The target is a NUDIX hydrolase from Bacillaceae, possibly a single domain of the full protein. The binder is a helical miniprotein of 94 residues.

Target sequence: MKVRQAVGAIVRVGKEYILILKTKINTTEGKKVIQGEWDFIKGGVEKTDSTPCEAVLRELKEETGKDTFYVIKEYEEKISFNFPQGIAGKVGYDSQVTTMFLMEYKGDIKDWLPQDDEIGEIGIFKKEEVLRKLAHEESREYFKKHCL

Starting binder: MEEKVKEFKEKLRELLEALGLSEEEIEKYEEELAEEFKDFYKFYEENKSSQWVSYFFVWIMDKLDVDIYEEAKKNPEVKEKFDDLYRFVRGAAQ

The site on the target combines a largely nonpolar patch (Ile25, Phe81, Phe83, Pro84, Ile87, Val91), a polar stretch from Lys32 to Glu37, and a charged segment from His136 to Arg140. All structures and outcomes here come from computation, and none has been measured. Each round mutates the template, meaning the best design so far, and is judged against it.

## Round 1: F43L + A93P

Binder Phe43 rests against target Asn82, Phe83 and Pro84, while binder Ala93 grazes target Glu137. The F43L + A93P variant is a drop, predicted to bind worse.

Leu43 keeps the same partners, but Pro93 has no steady contact. Nearby, binder Arg90 loses its hydrogen bond to target His136, and binder Gln94 its packing on target Arg140. Proline may disturb the binder's tail, though the smaller leucine could also contribute.

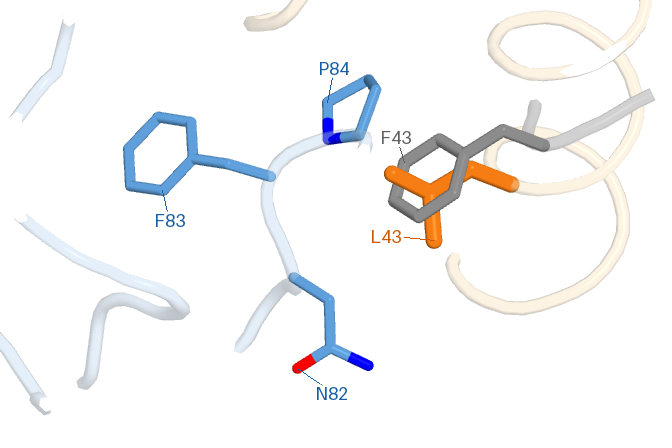
F43L beside target Asn82, Phe83 and Pro84, with the old side chain gray, the new one orange and target residues blue. Here and below, any dashes link polar atoms that lie close in one sampled model; the discussion ignores those that don't recur across predictions.

## Round 2: S54M + V58I

Binder Ser54 touches target Ile34 and hydrogen-bonds to Glu37; binder Val58 lies against target Lys32. With S54M + V58I, predicted affinity decreases.

Both larger side chains reach more of the target, including Ile25, but methionine cannot replace the serine's hydrogen bond. Binder Tyr55 and Arg90 also lose bonds to the target backbone. The added packing apparently fails to repay these polar losses.

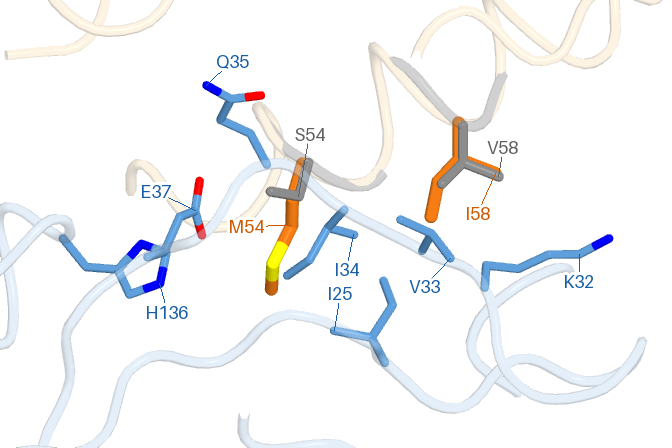
S54M and V58I among target Ile25, Lys32, Ile34, Glu37 and His136.

## Round 3: S49K + R90Y

Binder Ser49 touches target Phe81 and hydrogen-bonds to Glu138. Binder Arg90 forms a salt bridge with target Glu37 and hydrogen bonds with His136 and the Ala135 backbone. In the S49K + R90Y variant, the modelled interaction is greatly weakened.

No reliable pose emerges. Tyrosine lacks the charge that pairs with target Glu37, a plausible cause, although the lysine may share the blame.

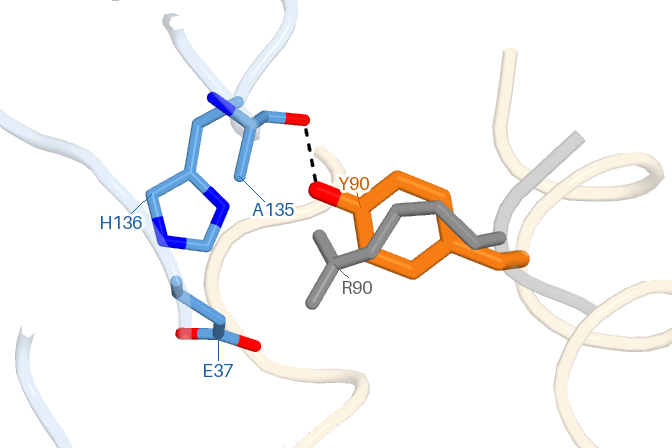
R90Y beside target Glu37, Ala135 and His136.

## Round 4: Y55G + Y86K

Binder Tyr55 sits against target Ile25, Ile87 and Val91 and hydrogen-bonds to the Asn26 backbone. Binder Tyr86 leans on target Gln35. If Y55G + Y86K is applied, binding is predicted to fall sharply.

The binder cannot be placed with confidence. Glycine probably leaves the nonpolar patch uncovered and loosens the binder's helix, but the loss of Tyr86 may matter too.

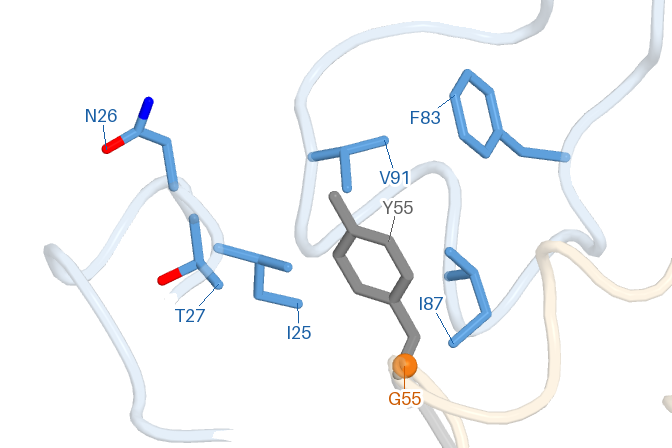
Y55G with target Ile25, Asn26, Ile87 and Val91.

## Round 5: S50E + D83R

Binder Ser50 hydrogen-bonds to the backbone of target Glu137 and, through its own backbone, to Glu138. Binder Asp83 only brushes target Gln35. S50E + D83R pushes predicted binding steeply downward.

The pose is too uncertain to read. A longer side chain may not fit the serine's place, and neighboring target glutamates could repel its charge. The arginine's share is unknown.

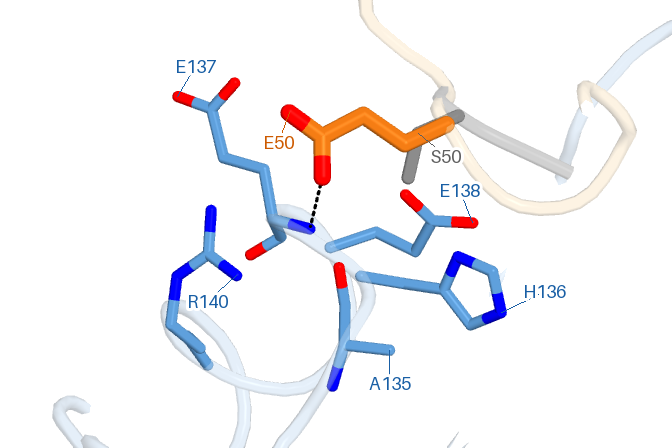
S50E beside target His136, Glu137, Glu138 and Arg140.

## Round 6: F40W + S49K

Binder Phe40 covers target Pro84, Gly86 and Ile87, and binder Ser49 contacts target Phe81 and Glu138. Per the model, F40W + S49K probably impairs recognition.

Trp40 loses touch with target Gly86. Lys49 lies against target Glu138 without a hydrogen bond or salt bridge, and binder Gln51 loses its side-chain bond to that glutamate. Disruption of this polar network may explain the loss. Since S49K still permits a pose here, R90Y likely contributes to the collapse in round 3.

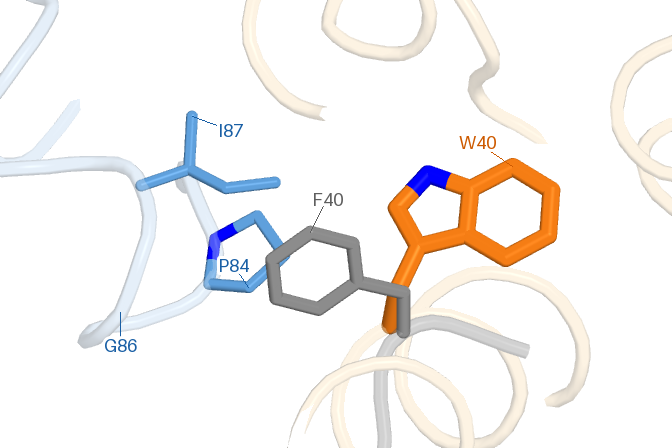
F40W against target Pro84, Gly86 and Ile87.

## Round 7: F40L + W59L

Binder Phe40 lies over target Pro84, Gly86 and Ile87, and binder Trp59 rests on target Lys90. The F40L + W59L variant is a keeper, predicted to bind better, and becomes the template.

Leu40 retains target Pro84 and Ile87, while Leu59 makes only glancing contact. Binder Trp52 now reaches target Ile87, and binder Tyr55 reaches target Thr27. Trimming the bulky rings may let their neighbors settle closer.

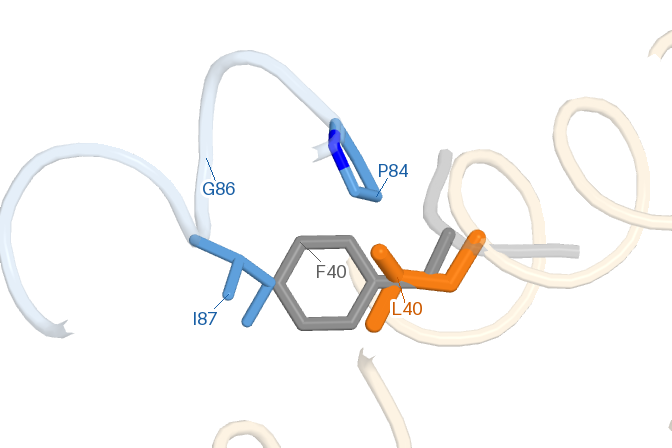
F40L against target Pro84, Gly86 and Ile87.

## Round 8: K73R + A93M

Binder Lys73 has no steady contact with the target, and binder Ala93 skims target Glu137 and Arg140. With K73R + A93M, affinity is expected to increase, so both mutations carry forward.

Neither new side chain engages the target any further. Elsewhere, binder Gln51 trades its hydrogen bond with target His136 for one with Lys42, and binder Trp52 gains target Phe83. The contacts do not explain how these mutations help.

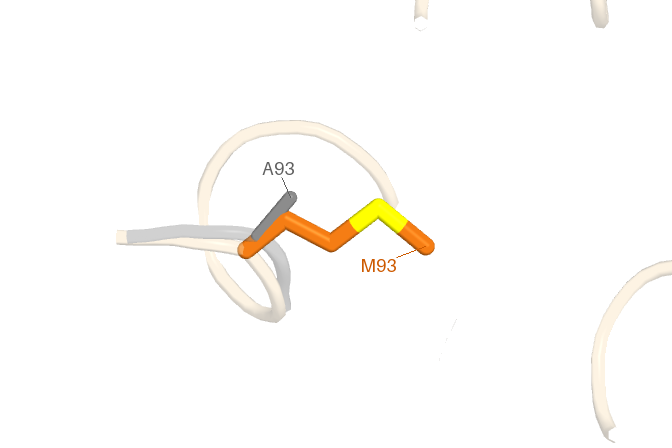
A93M, with no target residue close enough to be drawn.

## Round 9: S54N + V58T

Binder Ser54 contacts target Ile34 and Glu37, and binder Val58 lies along target Lys32. In the S54N + V58T variant, the predicted interaction is much weaker.

Asn54 keeps the bond to target Glu37 and adds one to the Gln35 backbone, while Thr58 touches target Lys32 and Lys90. Binder Asp83 loses a hydrogen bond to target Gln35, but the contacts hardly account for so large a fall. Together with round 2, this suggests position 54 has little spare room, or that position 58 prefers valine.

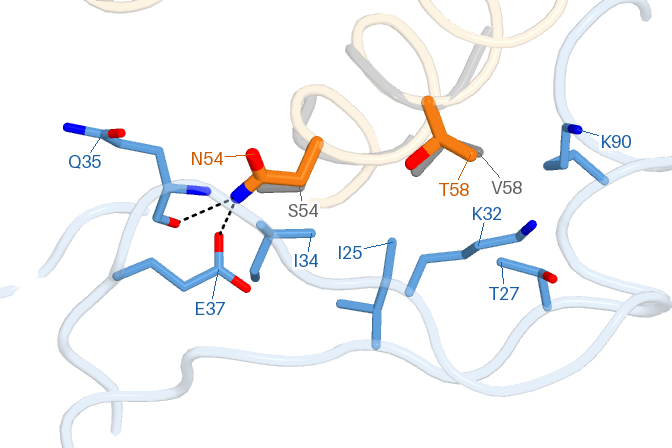
S54N and V58T among target Lys32, Ile34, Gln35, Glu37 and Lys90.

## Round 10: F56G + Y86F

Binder Phe56 grazes target Ile87, and binder Tyr86 rests on target Gln35. If F56G + Y86F is applied, computed binding goes down.

Gly56 remains marginal, and Phe86 adds contact with target Ile34. However, binder Tyr69 loses both that isoleucine and its bond to the target's Gln35 backbone. Glycine may destabilize the binder's central helix, or removing the hydroxyl may rearrange this edge of the interface.

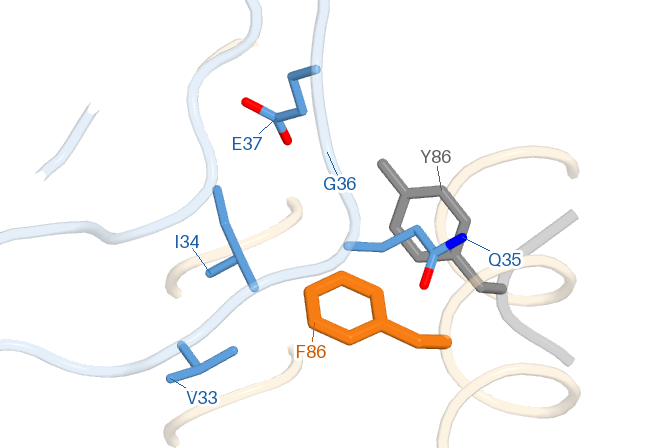
Y86F beside target Ile34, Gln35 and Glu37.

## Round 11: F43L + Q51N

Binder Phe43 spans target Asn82 to Pro84. Binder Gln51 hydrogen-bonds to target Lys42, lies against Phe81 and His136, and bonds through its backbone to Glu138. F43L + Q51N pushes predicted binding downward.

Asn51 loses the bond to target Lys42, probably because it is a carbon too short. Leu43 also lets go of target Asn82, so either mutation could be responsible.

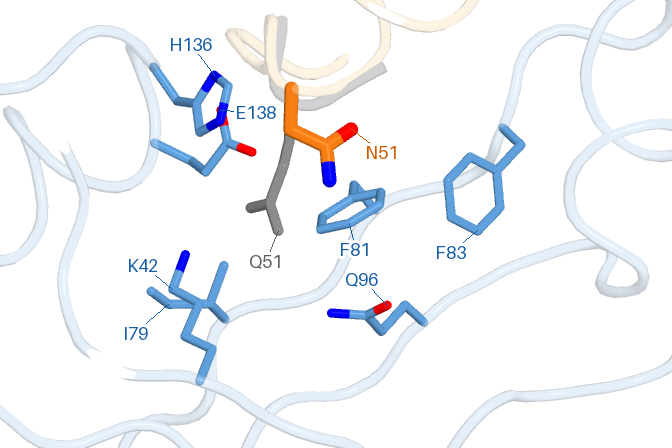
Q51N with target Lys42, Phe81, His136 and Glu138.

## Round 12: K11R + Q51E

Binder Lys11 makes no lasting target contact, while binder Gln51 reaches target Lys42 from between Phe81 and His136. Per the model, K11R + Q51E probably enhances recognition, and the pair joins the template.

Glu51 keeps glutamine's length and packing and turns the link to target Lys42 into a salt bridge. That attraction seems to outweigh the nearby negative charges of target Asp39 and Glu138. Arg11 stays off the interface, making Glu51 the likelier cause, though it is not tested alone.

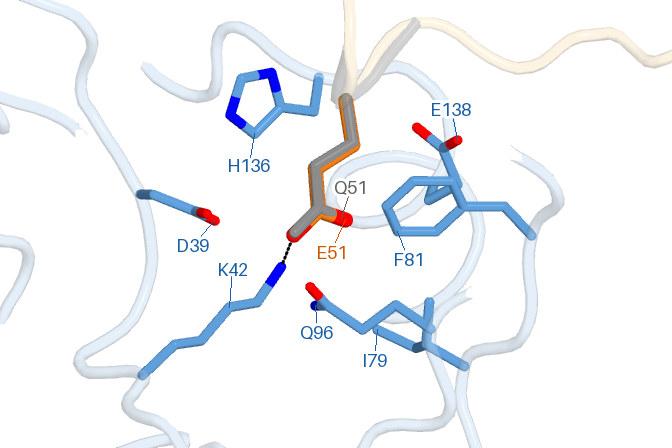
Q51E with target Asp39, Lys42, Phe81, His136 and Glu138.

## Round 13: F43L + E51L

Binder Phe43 covers target Asn82, Phe83 and Pro84, and binder Glu51 pairs with target Lys42. The F43L + E51L variant is a drop, with far worse predicted binding.

Leu51 preserves the packing and backbone bond but offers target Lys42 no polar partner. Leu43 holds only target Pro84. This fall is larger than in the other F43L rounds, which points toward the lost salt bridge, although the templates differ.

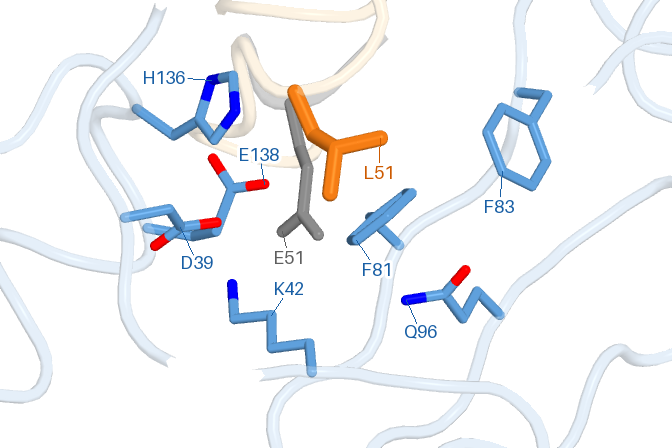
E51L with target Lys42, Phe81, His136 and Glu138.

## Round 14: N47Q + W52S

Binder Asn47 makes no consistent contact, while binder Trp52 lies across target Phe83, Pro84 and Ile87. With N47Q + W52S, predicted affinity increases, and this variant becomes the template.

The longer Gln47 reaches target Phe81 and Asn82 and hydrogen-bonds to the latter's backbone. Ser52 touches only target Pro84, but binder Tyr55 now meets target Phe83. The new bond and repacking seem to outweigh the losses, which include binder Leu40's contacts and Tyr55's bond to the target's Asn26 backbone.

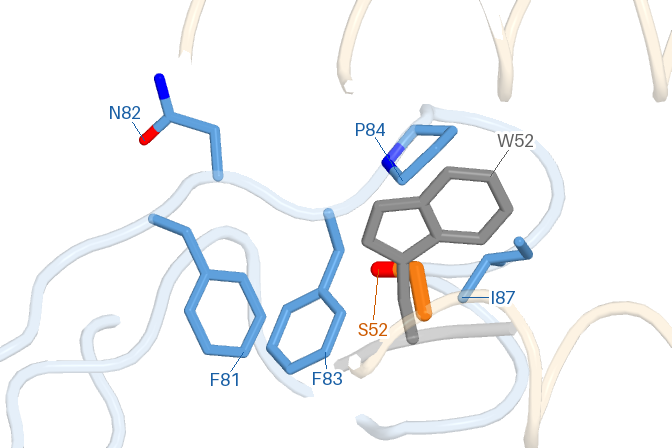
W52S beside target Phe83, Pro84 and Ile87.

## Round 15: S50R + Y55L

Binder Ser50 bonds to target Glu137 and Glu138, and binder Tyr55 fits among target Ile25, Thr27, Phe83, Ile87 and Val91. In the S50R + Y55L variant, the modelled interaction is severely weakened.

Arg50 exchanges the bond to the target's Glu137 backbone for one to Ala135 and brings positive charge close to target Arg140. Leu55 no longer reaches target Thr27. Repulsion and a less completely filled patch are both plausible causes.

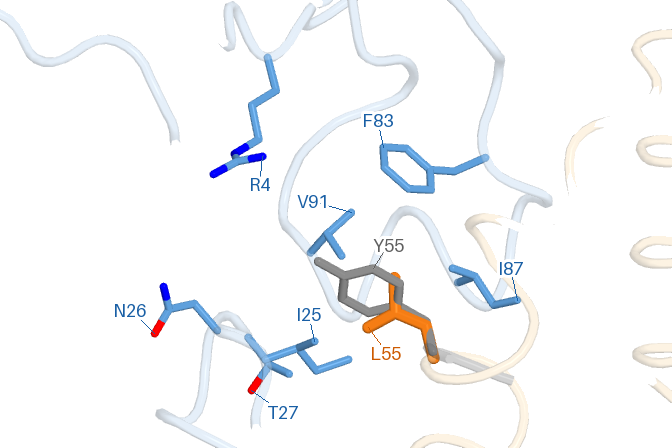
Y55L among target Ile25, Thr27, Phe83, Ile87 and Val91.

## Round 16: F43N + Y55F

Binder Phe43 sits on target Asn82, Phe83 and Pro84, and binder Tyr55 occupies the patch around target Ile25 and Ile87. If F43N + Y55F is applied, predicted binding stays about flat, and the template stands.

Phe55 keeps all of tyrosine's packing, suggesting that the ring matters more than the hydroxyl. Asn43 gives up target Phe83 but hydrogen-bonds to the Asn82 backbone, a compensation leucine's side chain cannot offer. Opposing effects could also be canceling.

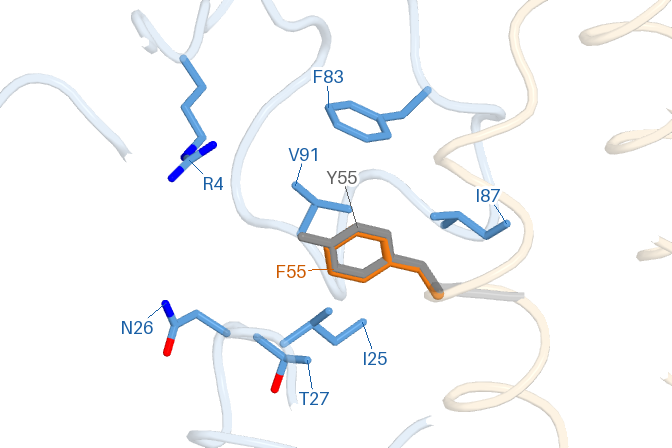
Y55F among target Ile25, Thr27, Phe83, Ile87 and Val91.

## What the target wants

The best design is the round 14 template, carrying K11R + F40L + N47Q + Q51E + W52S + W59L + K73R + A93M. It has a confidently modelled interface and is predicted to bind far better than the starting binder.

Final binder: MEEKVKEFKERLRELLEALGLSEEEIEKYEEELAEEFKDLYKFYEEQKSSESVSYFFVLIMDKLDVDIYEEARKNPEVKEKFDDLYRFVRGAMQ

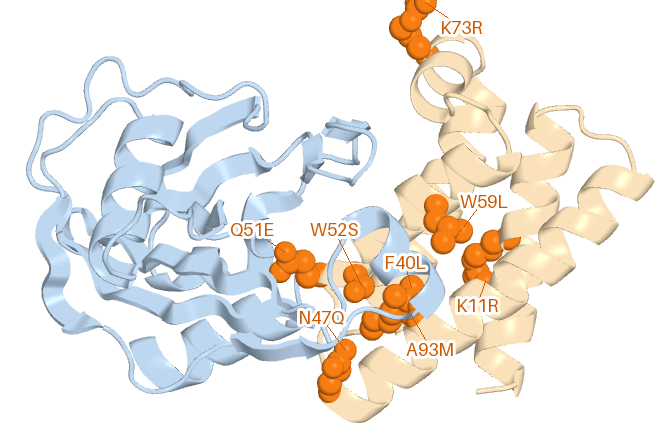
The final complex, with the target pale blue, the binder pale orange and side chains that differ from the start as orange spheres.

Because every round pairs mutations, preferences at single positions remain inferences. The predictions favor an aromatic ring at binder position 55 for the nonpolar patch, and glutamate at 51 to reach target Lys42. Along target Phe81 to Pro84, they favor glutamine at binder position 47 and phenylalanine at 43, where asparagine may also serve.

On the polar side, they favor small serines at binder positions 49, 50 and 54, bonding to target Glu138, Glu137 and Glu37 respectively, with Val58 alongside. Binder Arg90 and Tyr86 also hold target Glu37. Binder Tyr69, against target Val33 to Gln35, and binder Asp62, paired with target Lys32 and Lys90, contribute contacts but remain untested.

Bulk is not rewarded for its own sake, since predicted binding improves in rounds that replace large rings at binder positions 40, 52 and 59. The predictions argue against long charged side chains at 49 and 50, larger residues at 54, leucine at 43, 51 or 55, glycine in the central helix, proline at 93 and removal of the charge at 90.